The starting design was a 93-residue helical minibinder directed against a DUF2513 domain-containing protein from Yersinia. All structures were modelled rather than measured, so every effect on binding is a prediction.

Target sequence: MYQKNPELMHDILVKVTQLGVHDSGISPYQFSPHEPEYVGYQMMCMDDMDLVDAKKSNADDSEIKFDYIIVGLTPAGYEYLANH

Starting design: QSAPEELLSLRDEHAEFLKSFDGDFDEFFKEQLRIFSLLASSDDEEVSDFGRESLEIYREVDAKGLGEKELLRVFYKLAGKFIVFVLEYLARQ

In silico complex, binder last:
């Protein structure tokens, strides 16, 4: 059973701040040693909390249930990062 | 006077401005440029490099003629980068 992980959510937010203008986004596969599905669950939660701008990945060839791509930071995401 | 004190002061000023943002998008853009210009004027090379890099991102984005929604995404990403930079800079002191 997955739970919210504030430390991992913080790490995801830090990586979002490092997105370049040409980057396609942050994927669940970029946070080893965490399993991608677990990371994707965090990303889904962060999208539901309005912390990030996210798109759900194309499910046709996705191997994980929560395959999200994060493309931006919201005002709420900035405040979460500043306070955590 | 010192770079850490200057950095914390600008971080706090920036955060206060973001809390008050609820209106003029042009004013939001101008204030971001002002704060990063102050960072770029720092006597500390790490701080001034960060300020200049941030200003280059704004200039690149402005040249693209992005819509307000995309510009807001860039602005909050740069605000986040600033928080991260402050934390990492202070950790090295």
């Amino acid at each position: 059973m997955y739970q919210k992980n504030p430390e991992l959510m913080h790490d995801i937010l830090v990586k979002v701040t490092q997105l370049g203008v040409h980057d396609s986004g942050i994927s669940p596969y970029q946070f080893s040693p965490h399993e991608p599905e677990y990371v994707g669950y965090q990303m889904m939660c962060m999208d539901d909390m309005d912390l990030v701008d996210a798109k759900k990945s194309n499910a046709d060839d996705s191997e994980i249930k929560f395959d999200y791509i994060i493309v931006g930071l919201t005002p709420a995401g900035y405040e979460y990062l500043a306070n955590h | 006077q010192s770079a850490p004190e200057e950095l914390l002061s600008l971080r706090d000023e920036h955060a206060e401005f973001l809390k008050s943002f609820d209106g003029d998008f042009d004013e939001f853009f101008k204030e971001q440029l002002r704060i990063f210009s102050l960072l770029a004027s720092s006597d500390d090379e790490e701080v001034s490099d960060f300020g200049r890099e941030s200003l280059e991102i704004y200039r690149e984005v402005d040249a693209k003629g992005l819509g307000e929604k995309e510009l807001l995404r860039v602005f909050y990403k740069l605000a986040g980068k600033f928080i991260v930079f402050v934390l990492e800079y202070l950790a090295r002191q």

The binder met the target mainly through helix 4. Its R73 formed a salt bridge with target D53, and its K77 lay against target T17 and L19, hydrogen-bonding to the latter's backbone. Binder Y76, A79 and I83, with L18 from helix 1, surrounded target Y78, while binder V84 rested on target V14 and L81. Each variant was compared with the parent sequence, the best design up to that point.

## Variant 1: K64→A, I83→V

Binder K64, in helix 3, grazed target V21 and H22, while I83 rested on target Y78 and A82. In silico, the pair should raise affinity, and it was carried forward. A64 made no lasting contact and V83 kept both partners, suggesting that a smaller hydrophobic side chain sufficed there.

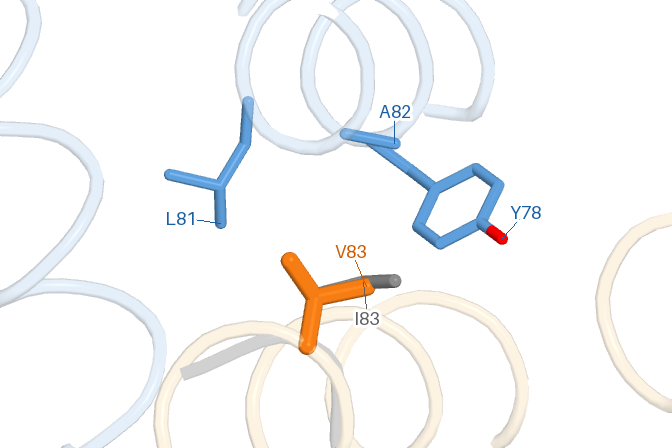
I83→V beside target Y78, L81 and A82, with the old side chain gray, the new one orange and target residues blue. Only one of the repeated predictions is pictured each time, with dashes for its possible hydrogen bonds; the text follows the consensus of the predictions, so the two can differ.

## Variant 2: K77→Y, A79→P

Binder K77 touched target T17 and the L19 backbone, and A79 touched target Y78. The model indicated severely impaired binding, and the parent sequence stayed. No reliable complex emerged. Proline may have disrupted helix 4, and tyrosine lacks lysine's flexible, charged reach.

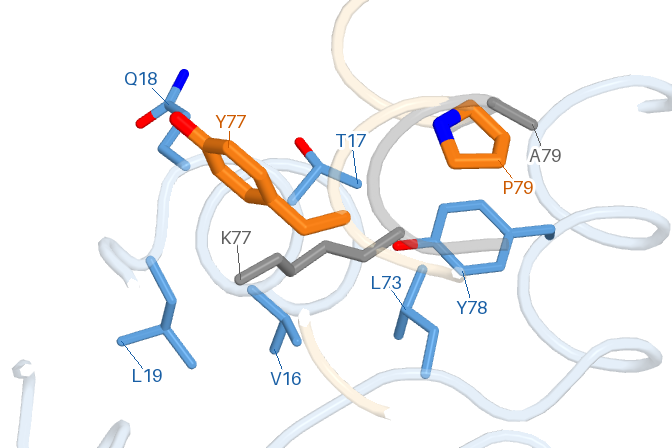
K77→Y and A79→P near target T17, L19 and Y78.

## Variant 3: K77→P, K81→Y

Binder K77 was replaced again, together with K81, which skimmed target T17. Predicted affinity fell far lower, and both changes were dropped. The binder could not be placed with confidence, plausibly because proline both strained the helix and removed the hydrogen-bonding side chain.

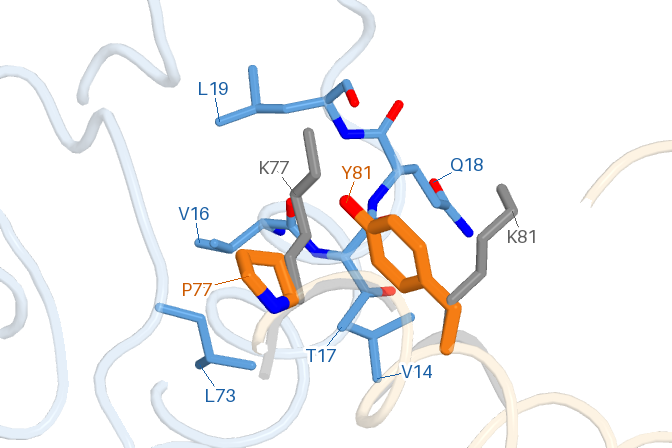
K77→P and K81→Y, overlaid on the parent pose, near target T17, Q18 and L19.

## Variant 4: H14→Q, V74→N

Neither binder H14, in helix 1, nor V74, in helix 4, touched the target consistently. The modelled complex bound more tightly, and this variant became the parent sequence. Q14 brushed target Y78, while N74 and the binder's loop residue L66 both met target V21. Better enclosure of that valine may explain the gain.

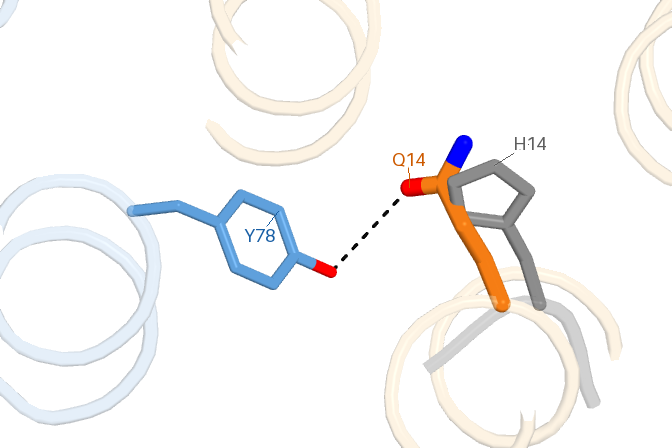
H14→Q beside target Y78.

## Variant 5: E16→A, K81→N

Binder E16 had no persistent partner, and K81 lightly touched target T17 and Q18. In silico, these changes should lower affinity sharply, so they were discarded. A16 stayed clear, while N81 lay against target T17 and hydrogen-bonded to it. The contacts did not explain the loss.

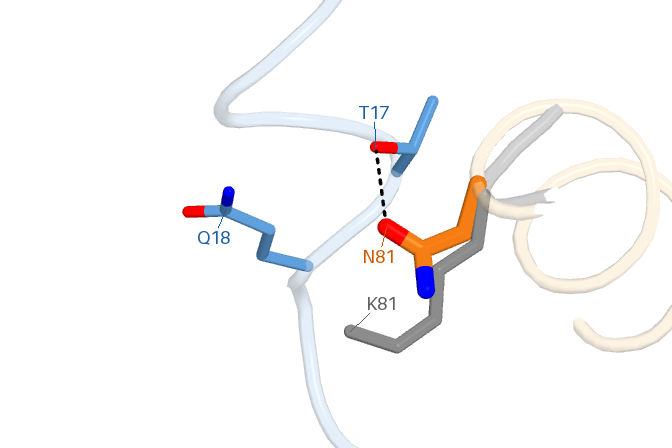
K81→N beside target T17 and Q18.

## Variant 6: Q14→L, N74→V

Binder Q14 brushed target Y78, and N74 lay against target V21. The model reported impaired binding, leaving the parent sequence in place. Neither replacement held a contact. Binder K77 traded packing against target L19 for T17, L66 left target V21, and V83 left target Y78, suggesting looser seating overall.

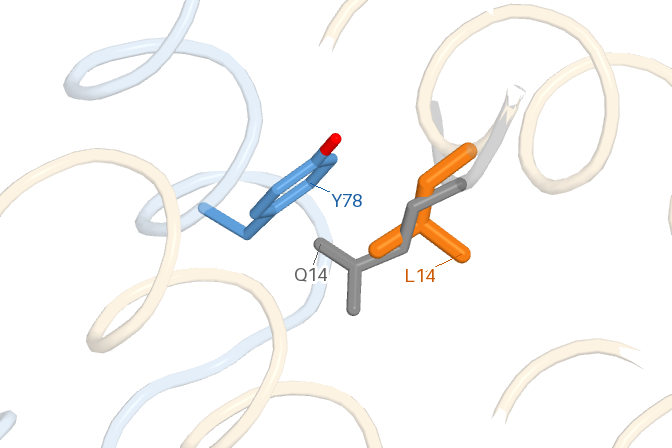
Q14→L beside target Y78.

## Variant 7: E60→F, K81→L

Binder E60, in helix 3, grazed target V21, as K81 did target T17 and Q18. Computed affinity appeared much lower, and neither change was kept. F60 settled against target V21 and L81 against target T17, while binder R73 shifted from target T74 to G72. Losing two surface charges may have outweighed the added packing.

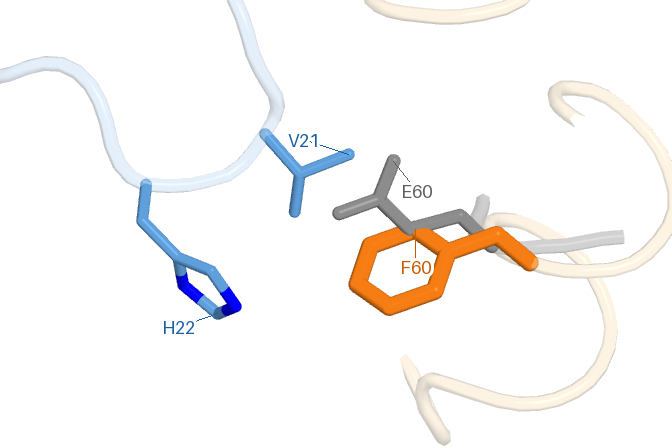
E60→F beside target V21 and H22.

## Variant 8: L66→W, V84→D

Binder L66 rested on target V21, and V84 on target V14 and L81. The complex was predicted to bind far less tightly, and the variant was rejected. Its pose was uncertain. Aspartate would bury a charge against a hydrophobic patch, although the bulky tryptophan could also have interfered.

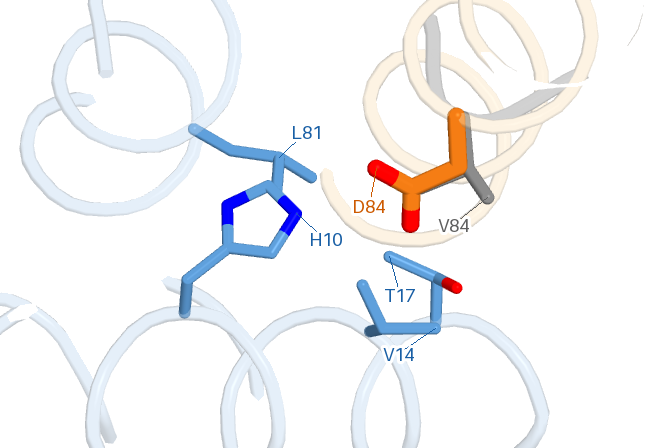
V84→D, overlaid on the parent pose, near target V14 and L81.

## Variant 9: G80→E, L87→K

Binder G80 sat just within reach of target T17, Y78 and L81, and L87 skimmed target H10. In silico, the pair should greatly lower affinity, and it went no further. No dependable arrangement was found. Glycine probably allowed a close approach that left little room for glutamate.

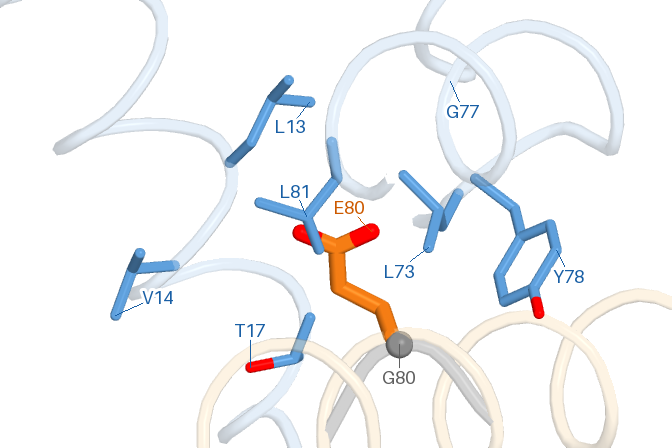
G80→E, overlaid on the parent pose, near target T17, Y78 and L81.

## Variant 10: K19→H, Y76→I

Binder K19, in helix 1, grazed target E79, while Y76 lay against target P75 and Y78. The model showed heavily impaired binding, and the parent sequence remained. H19 still grazed target E79, but I76 contacted target L73, T74 and P75 without Y78. Among other shifts, binder K77 lost its backbone hydrogen bond, suggesting that tyrosine had helped position helix 4.

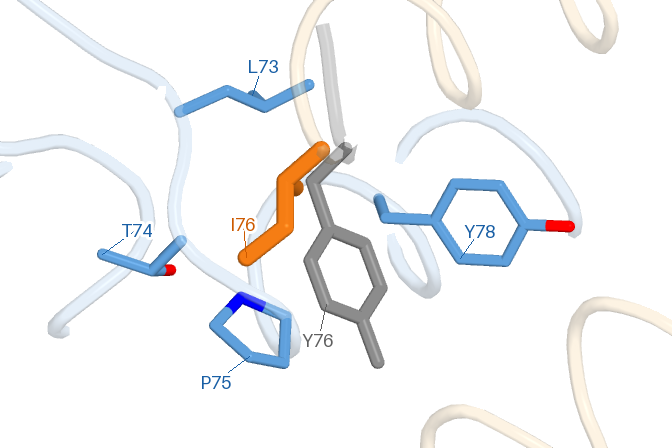
Y76→I beside target L73, T74, P75 and Y78.

## Variant 11: K19→Y, E60→K, N74→S

Binder K19 brushed target E79, E60 brushed target V21, and N74 sat more firmly against that valine. Expected affinity came out far lower, and all three changes were abandoned. With no trustworthy pose, the cause remained unclear, although two changes bordered target V21.

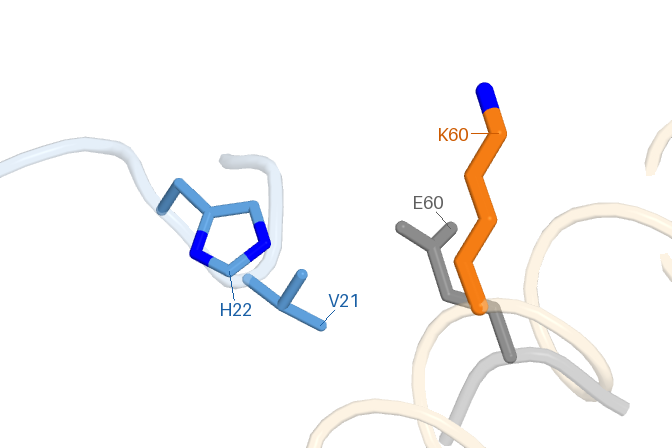
E60→K beside target V21 and H22.

## Variant 12: L18→Y, Y76→F, V83→M

All three original binder residues contacted target Y78; Y76 also met target P75, and V83 target L81 and A82. The modelled complex bound much less tightly and was set aside. Y18 only skimmed target Y78, F76 lost it, and M83 lost target L81. Binder K77's backbone hydrogen bond also disappeared. The larger residues at 18 and 83 may have disturbed a close fit.

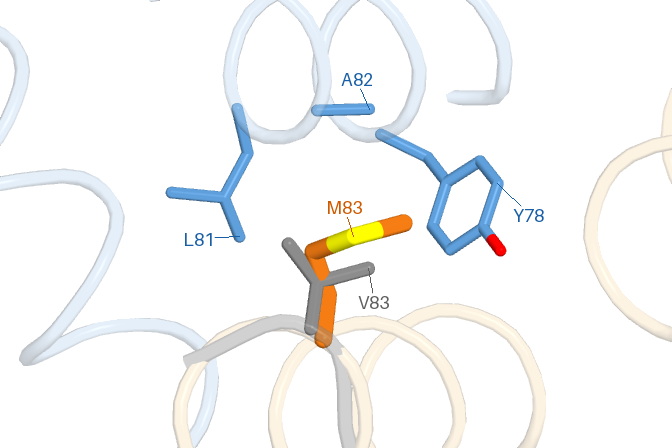
V83→M beside target Y78, L81 and A82.

## Variant 13: Q1→S, K81→N

Binder Q1, at the chain's start, had no regular contact, while K81 grazed target T17 and Q18. In silico, the pair should lower affinity substantially, and it was not retained. S1 remained free, and N81 again hydrogen-bonded to target T17. Since variant 5 shared this change, replacing K81 was the likely cause, though the contacts did not show why.

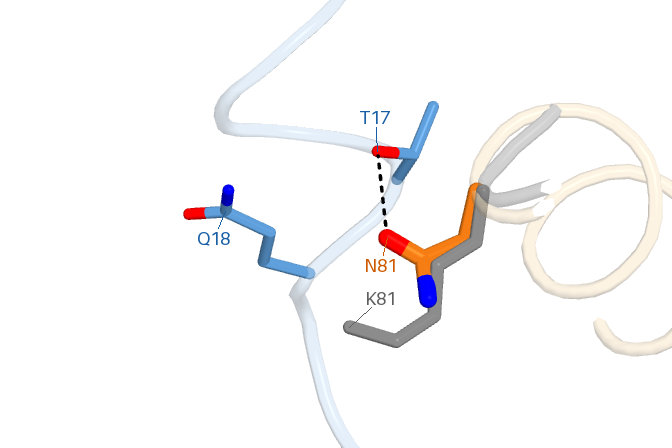
K81→N next to target T17 and Q18.

## Variant 14: E60→P, N74→L

Binder E60 touched target V21 lightly and N74 more closely. The model indicated strongly impaired binding, so the parent sequence stood. P60 lost contact and L74 only grazed the valine. Binder L66 also left it, and V83 left target L81. Proline may have distorted helix 3, or leucine may have fitted poorly.

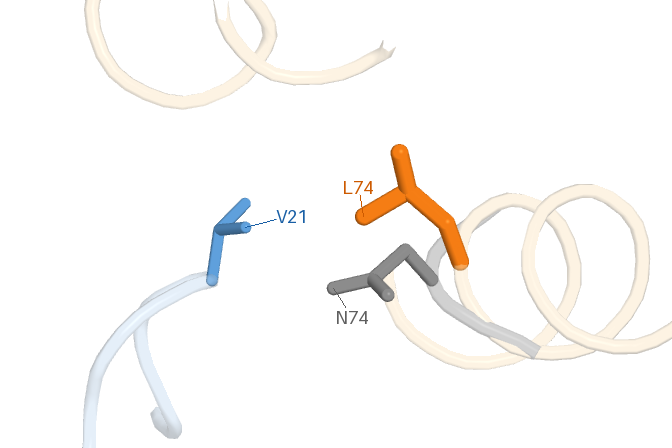
N74→L beside target V21.

## Variant 15: K19→S, R73→K, Y76→D

Binder K19 skimmed target E79, R73 touched target T74 and formed the salt bridge with D53, and Y76 covered target P75 and Y78. Predicted affinity dropped steeply, and the changes were discarded. The binder's placement was unresolved. Aspartate would put charge where a ring had packed, and lysine might not reproduce arginine's geometry.

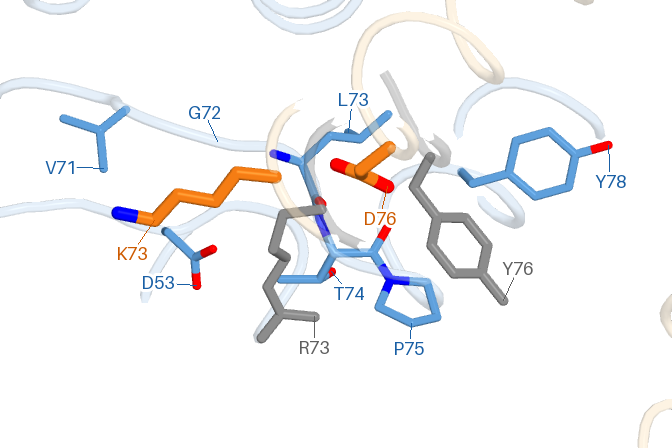
Y76→D and R73→K, overlaid on the parent pose, near target D53, P75 and Y78.

## Variant 16: F75→M, K77→R, L87→T

Binder F75 had no stable contact, K77 lay against target L19 and bonded to its backbone, and L87 brushed target H10. The complex was predicted to bind more tightly, and all three changes entered the parent sequence. M75 and T87 held no contacts, but R77 lay across target V16, T17 and L19, hydrogen-bonding to the backbones of the last two. Binder Y76 gained target T74, while R73 lost some packing. Arginine's multiple donors offered a plausible explanation, although this change was never isolated.

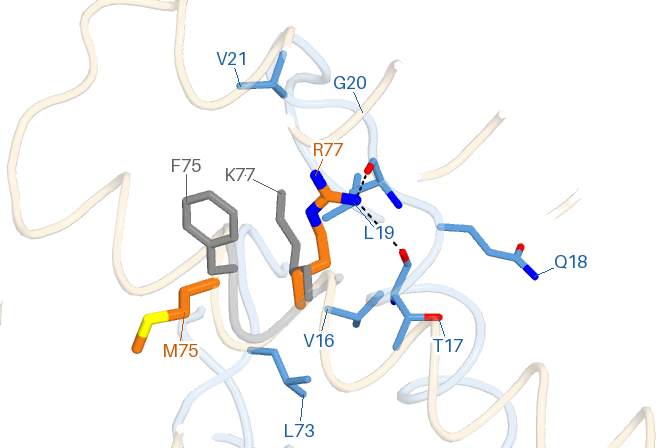
K77→R and F75→M near target V16, T17 and L19.

## Variant 17: E60→W, G80→R

Binder E60 now rested on target V21, and G80 lay near target T17, L73, Y78 and L81. In silico, the pair should lower affinity drastically, and it was rejected. No convincing complex formed. As in variant 9, a long side chain at 80 probably crowded the interface, though tryptophan may have contributed.

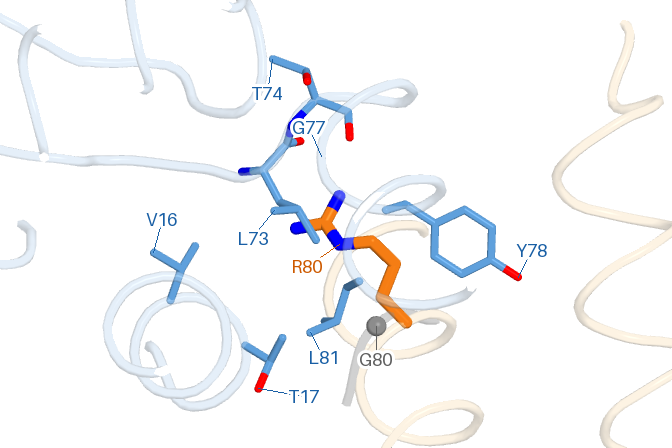
G80→R, overlaid on the parent pose, near target T17, L73, Y78 and L81.

## The final design and the target's preferences

Variant 16 was the best overall, with a confidently modelled interface and far better predicted binding than the start. It carried H14→Q, K64→A, V74→N, F75→M, K77→R, I83→V and L87→T.

Final design: QSAPEELLSLRDEQAEFLKSFDGDFDEFFKEQLRIFSLLASSDDEEVSDFGRESLEIYREVDAAGLGEKELLRNMYRLAGKFVVFVTEYLARQ

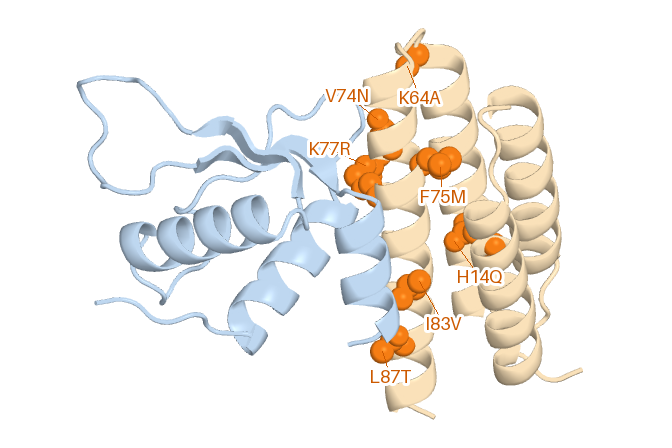
The final complex, with the target pale blue, the binder pale orange and side chains differing from the start as orange spheres.

The predictions favored an intact helix 4 anchored by two arginines: binder R73 paired with target D53, and R77 donating hydrogen bonds to the backbone of target T17 and L19. Around target Y78 they favored tyrosine at binder position 76 and compact hydrophobic residues at 18, 79 and 83. Binder V84 suited the nonpolar patch of target V14 and L81, and glycine at 80 apparently left room for close approach. Binder E60, V61 and L66 enclosed target V21, with asparagine favored at nearby position 74.

Because changes always came in groups, individual preferences remained inferences. The predictions argued against helical prolines, charged side chains at 76, 80 or 84, and replacement of E60 or K81, even where the substitute made an additional contact.